# Design review: a minibinder against a Sulfobacillus NfeD-like domain

The starting design was a helical minibinder of 75 residues, modelled with its second and third helices lying against the strands and adjoining loops of its target. That target was an NfeD-like C-terminal domain-containing protein from Sulfobacillus, possibly just one domain of it.

Target sequence: MSYRPSIDRLTGQSGTVIDTVPGERRGTGVVRVSGELWTAETDWPEALLPQTPVLVVGRSGLRLSVLPERGGSNEAN

Starting design: SNWTKASIREKFGEENLEDMAVAIRAIMRERGASPEEQLQIIRDRAIMYLGPDAEESEVRALVEVLRELLAAMSQ

Helix 2 supplied most of the interface. At one end, binder Glu15 and Asp19 formed salt bridges with target Arg63. At the other, binder Arg29 and Glu30 paired with target Asp19 and Arg32, respectively. Between them, binder Met20, Val22, Ala26 and Ile27 rested on target Leu62, Thr39, Val30 and Leu37. From helix 3, binder Arg45 reached target Glu36 and the Leu37 backbone, while binder Met48 and Tyr49 lay against target Trp38 and Leu62.

All structures and binding outcomes here were computed, and none was measured.

## 1. A23P

As a result of A23P, predicted affinity toward the target was gained. Binder Ala23, in the middle of helix 2, had only grazed target Leu37, Trp38 and Thr39, whereas proline settled against that stretch of strand. The backbone of binder Asp19 also gained a hydrogen bond to target Thr39, though some contacts elsewhere lapsed. Proline often strains a helix, but here its compact ring probably filled a shallow space. This design became the running best.

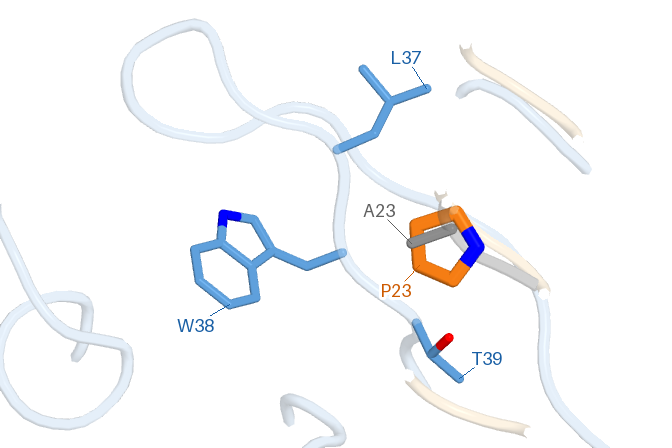
A23P beside target Leu37, Trp38 and Thr39, with the old side chain in gray, the new one in orange and target residues in blue. Only one of the repeated predictions is pictured each time, with dashes for its possible hydrogen bonds; only those that persist from model to model count as bonds in the text.

## 2. P23Y/R29Q

Against the target, the P23Y/R29Q variant was predicted to perform far worse than the running best. Binder Pro23 had fitted against the target strand and Arg29 had paired with target Asp19, but the variant could not be placed reliably. Tyrosine's bulk, the lost charge or both may have been responsible.

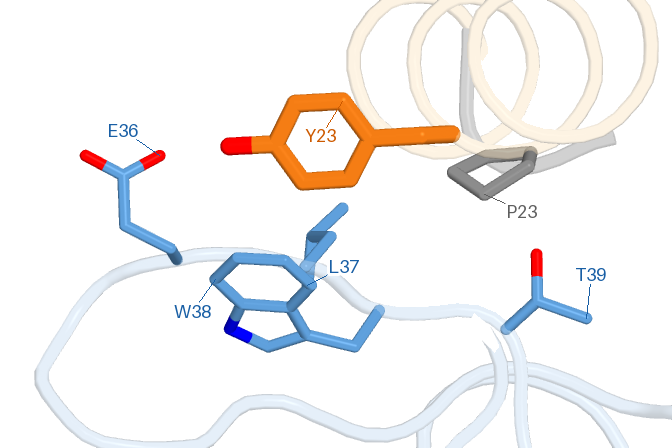
P23Y with target Glu36, Leu37, Trp38 and Thr39.

## 3. E15D

E15D in the binder was likely on par with the running best, and was not kept. The shorter aspartate gave up the salt bridge to target Arg63, and binder Asn16 came away from target Leu62. That bridge seemed dispensable, perhaps because binder Asp19 still paired with the same arginine.

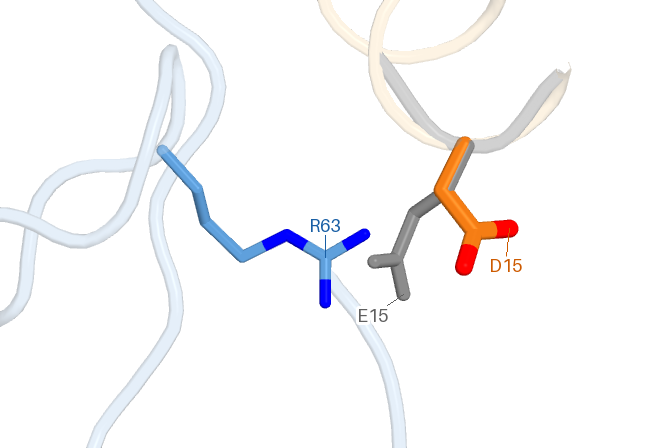
E15D with target Arg63.

## 4. R45F

Next came R45F, which worsened predicted binding greatly. Binder Arg45 had made a salt bridge with target Glu36 and a hydrogen bond to the target Leu37 backbone. A phenylalanine side chain can make neither, which may explain why no dependable binding arrangement emerged.

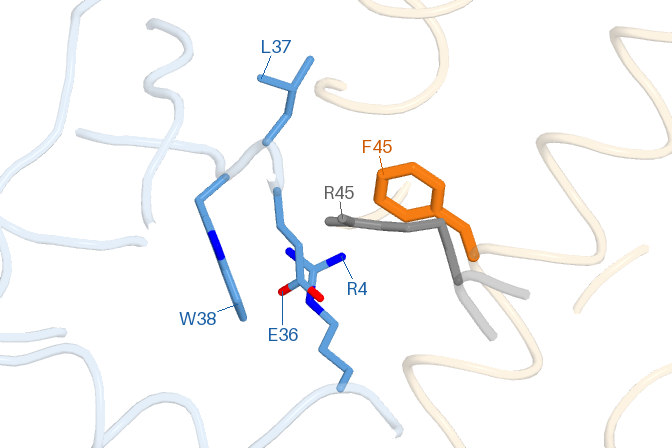
R45F with target Arg4, Glu36, Leu37 and Trp38.

## 5. P23A/M28I

Versus the running best, P23A/M28I was computed to bind worse. Restoring alanine loosened the fit against target Leu37, Trp38 and Thr39, and binder Glu15 lost its bridge to target Arg63. Binder position 28 had no lasting target contact with either side chain. Given design 1, removing proline was the likelier cause.

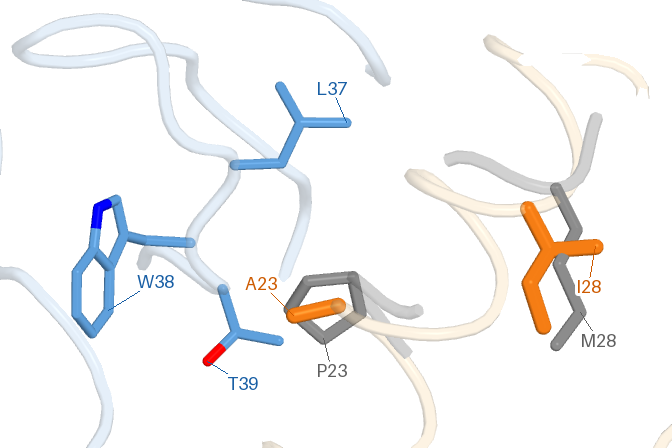
P23A/M28I with target Leu37, Trp38 and Thr39.

## 6. P23W

With P23W, binding was expected to decrease sharply relative to the running best. Proline's close fit on the target strand gave way to a complex that could not be modelled with confidence. This single mutation suggested that binder position 23 had no room for a large aromatic ring, in keeping with design 2.

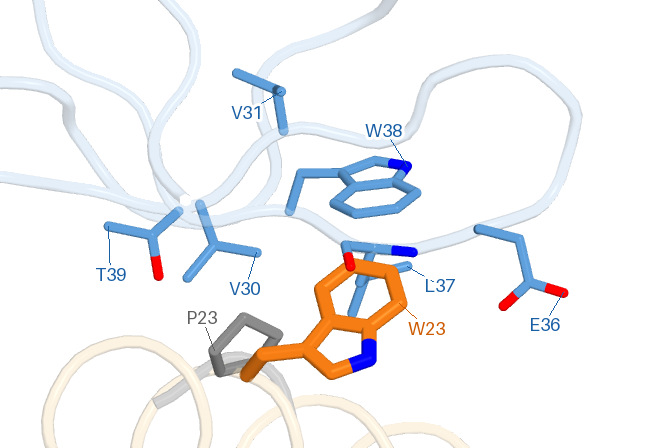
P23W laid onto the earlier design's pose, with target Val30, Val31 and Glu36 through Thr39.

## 7. R45Y/M48R

As a result of R45Y/M48R, much predicted affinity was lost. Binder Tyr45 only brushed target Arg4, giving up arginine's links to target Glu36 and the Leu37 backbone. Binder Arg48 took over the bridge to Glu36, but lacked methionine's packing on target Trp38 and put a positive charge beside target Arg4. The replacement bridge apparently could not offset these changes, whose separate costs remained unknown.

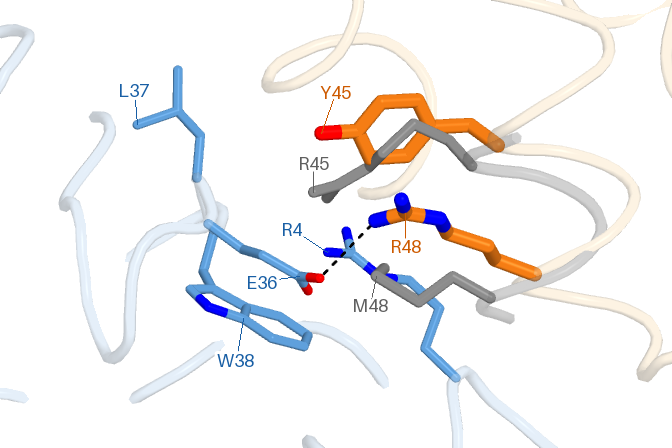
R45Y/M48R with target Arg4, Glu36, Leu37 and Trp38.

## 8. D19N/Y49F

The D19N/Y49F variant performed far worse than the running best in the predictions. Binder Asn19 kept the backbone hydrogen bond to target Thr39 but lost both packing and charge pairing with target Arg63. Binder Phe49 lay on target Leu62 as tyrosine had. The contacts pointed toward the missing charge, although a cost from removing the tyrosine hydroxyl could not be excluded.

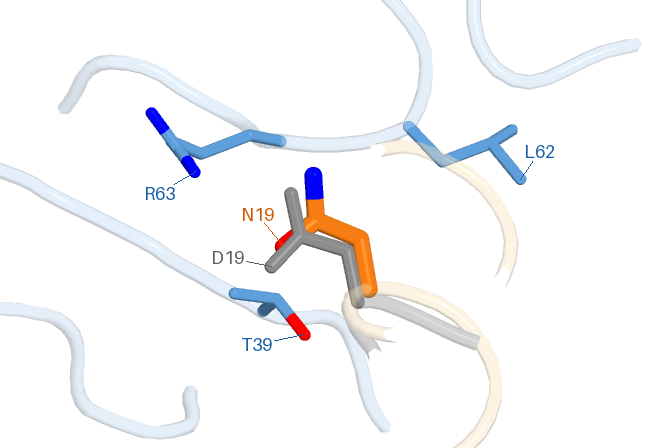
D19N with target Thr39, Leu62 and Arg63.

## 9. E15Y/D19N

E15Y/D19N gave what was predicted to be a poorer binder than the running best. Binder Tyr15 hydrogen-bonded to target Ser60 and leaned on target Arg63, to which binder Asn19 also made a hydrogen bond. Yet the arginine was left without a salt bridge, and these neutral contacts seemed an incomplete substitute.

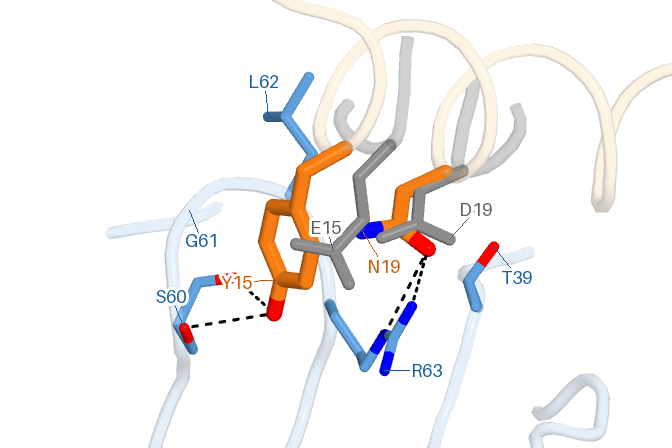
E15Y/D19N with target Thr39 and Ser60 through Arg63.

## 10. V22L/L39E

Next came V22L/L39E, which improved predicted binding. In the running best, binder Val22 had scarcely reached target Val30 and Thr39. The longer leucine lay across target Thr28, Gly29 and Val30. Binder position 39, in helix 3, made no consistent target contact before or after. Added packing by leucine was therefore the more plausible explanation, but neither mutation was tested alone. Both joined A23P in the new running best.

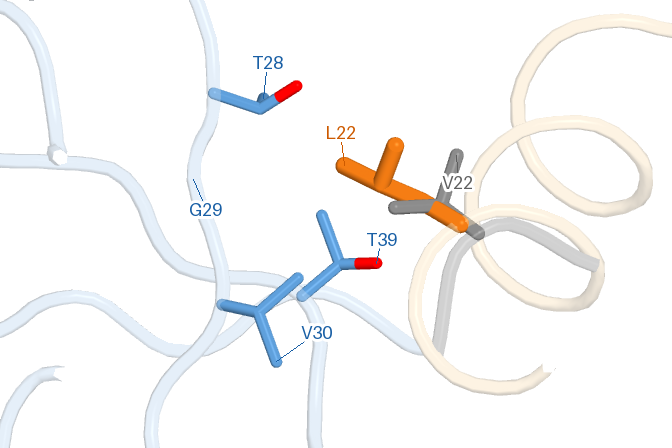
V22L with target Thr28, Gly29, Val30 and Thr39.

## 11. I27V/R29K

Versus the running best, I27V/R29K was modelled to bind worse. Binder Val27 still touched target Leu37, though with a smaller side chain. Binder Lys29 kept the positive charge but not arginine's salt bridge to target Asp19. Reduced reach at either position could have accounted for the decline.

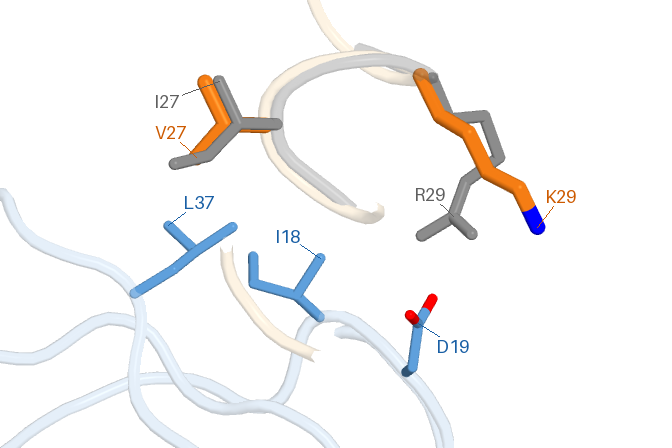
I27V/R29K with target Ile18, Asp19 and Leu37.

## 12. D19F

With D19F, binding was expected to fall far below that of the running best. Binder Phe19 retained the backbone hydrogen bond and still sat against target Thr39, Leu62 and Arg63, but could form no salt bridge. Binder Leu22 also slipped off target Thr28 and Gly29. Packing apparently could not replace the charge, and the larger ring may have disturbed the seating of the helix.

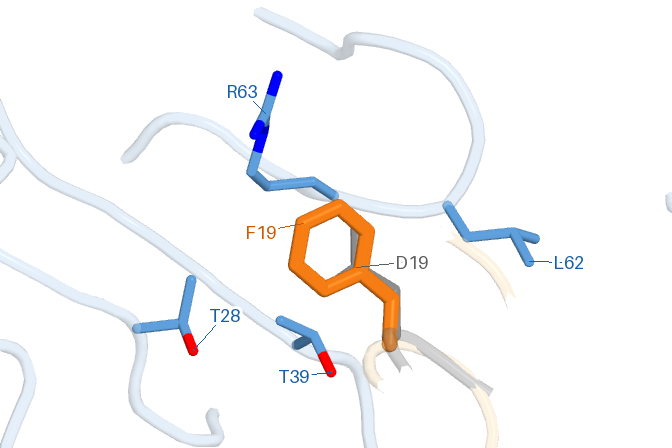
D19F with target Thr28, Thr39, Leu62 and Arg63.

## 13. D19N/A26I

As a result of D19N/A26I, computed affinity dropped steeply. Binder Asn19 lost contact with target Arg63. Binder Ile26 reached target Leu37 as well as Val30, which alanine had already touched, but binder Leu22 left target Thr28 and Gly29. The lost charge fitted earlier results, though crowding at position 26 may have contributed.

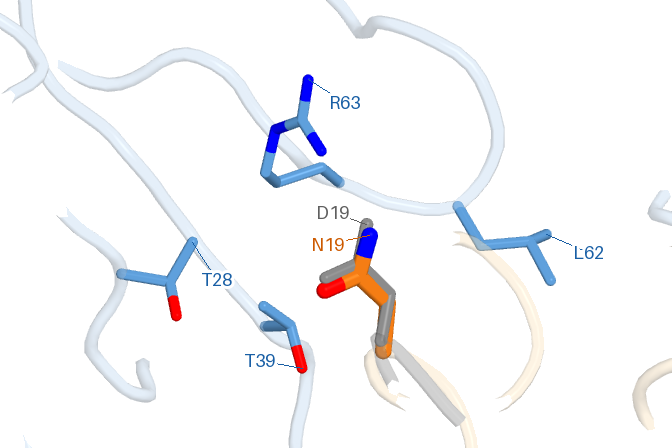
D19N with target Thr28, Thr39, Leu62 and Arg63.

## 14. E30A

Against the target, the E30A variant was predicted to fare far worse than the running best. Binder Glu30 had paired with target Arg32, whereas alanine held no stable contact. The neighbouring bridge from binder Arg29 to target Asp19 also vanished, suggesting that the acid helped organize this charged end of the interface.

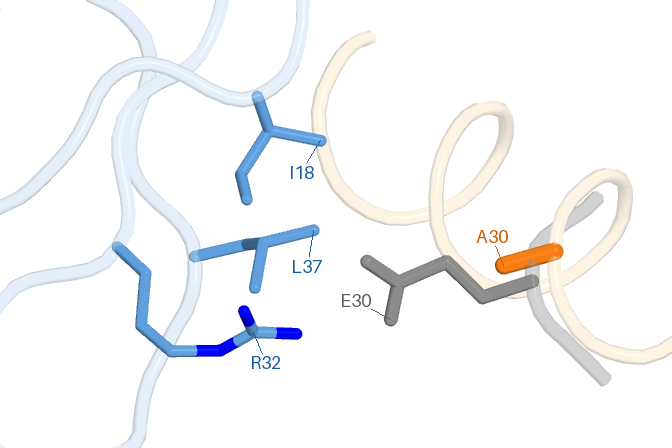
E30A with target Ile18, Arg32 and Leu37.

## 15. E30D

E30D in the binder was predicted to be on par with the running best, and was not carried forward. Aspartate lost the bridge to target Arg32 and only skimmed target Ile18, so losing that bridge could not by itself explain design 14. A negative charge near Arg32 may have sufficed without direct pairing, and this time the bridge from binder Arg29 survived.

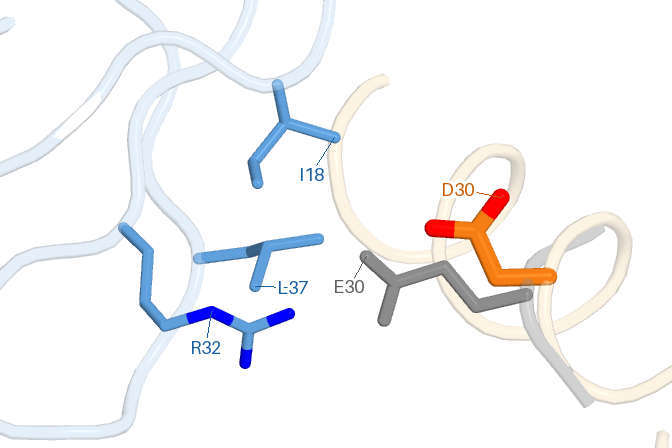
E30D with target Ile18, Arg32 and Leu37.

## 16. M28F

With M28F, binding was expected to stay level with the running best. Neither methionine nor phenylalanine at this helix 2 position engaged the target steadily, which probably explained the tolerance. Binder Met28 was retained.

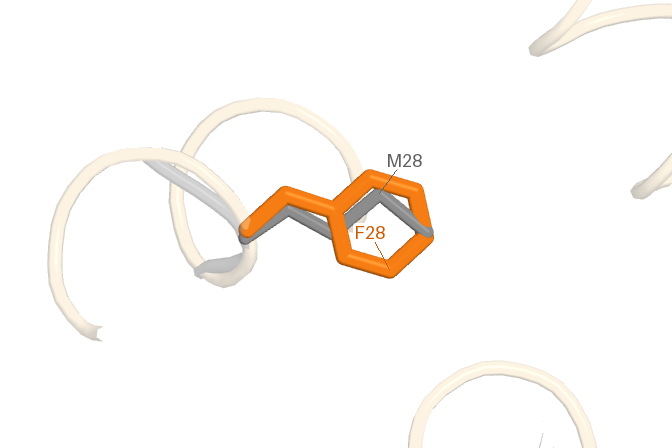
M28F, with no target residue close enough to be drawn.

## The final design

The best design overall was design 10, carrying V22L/A23P/L39E relative to the start. It was predicted to bind far better than the starting design, and its interface was modelled with confidence.

Final sequence: SNWTKASIREKFGEENLEDMALPIRAIMRERGASPEEQEQIIRDRAIMYLGPDAEESEVRALVEVLRELLAAMSQ

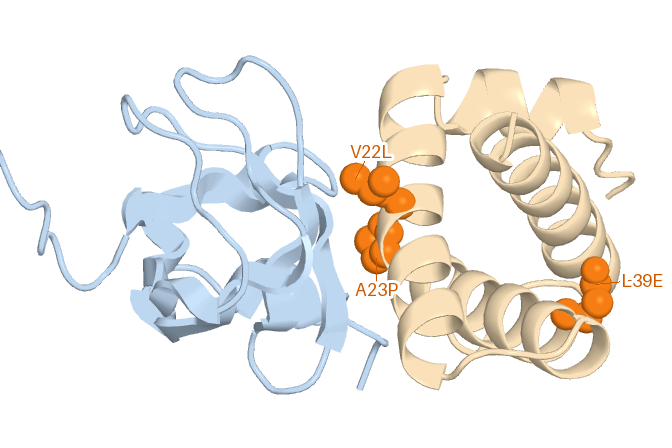
The final complex, with the target in pale blue, the binder in pale orange and the side chains that differ from the start as orange spheres.

## What this target wants from a binder

The predictions favored a close-fitting nonpolar centre on helix 2, flanked by charges. Compact proline at binder position 23 suited the target strand from Leu37 to Thr39. Leucine at binder position 22 extended the packing to target Thr28 through Val30, though its benefit was seen only together with L39E. Binder Met20, Ala26, Ile27, Met48 and Tyr49 completed the nonpolar surface, but none was varied alone.

Among the binder's charged positions, the predictions favored aspartate at 19 facing target Arg63, and either acid at 30 near target Arg32. They also favored arginine at 45, whose hydrogen bond to the target Leu37 backbone persisted in the final model, although its salt bridge did not. Arginine at 29, facing target Asp19, looked preferable on the weaker evidence of paired mutations. Binder position 15 tolerated aspartate, and 28 tolerated phenylalanine.

The binder changes to avoid, by these predictions, were large aromatic rings at 23 or 45 and loss of the negative charge at 19 or 30. A positive side chain at 48, next to target Arg4, was also suspect.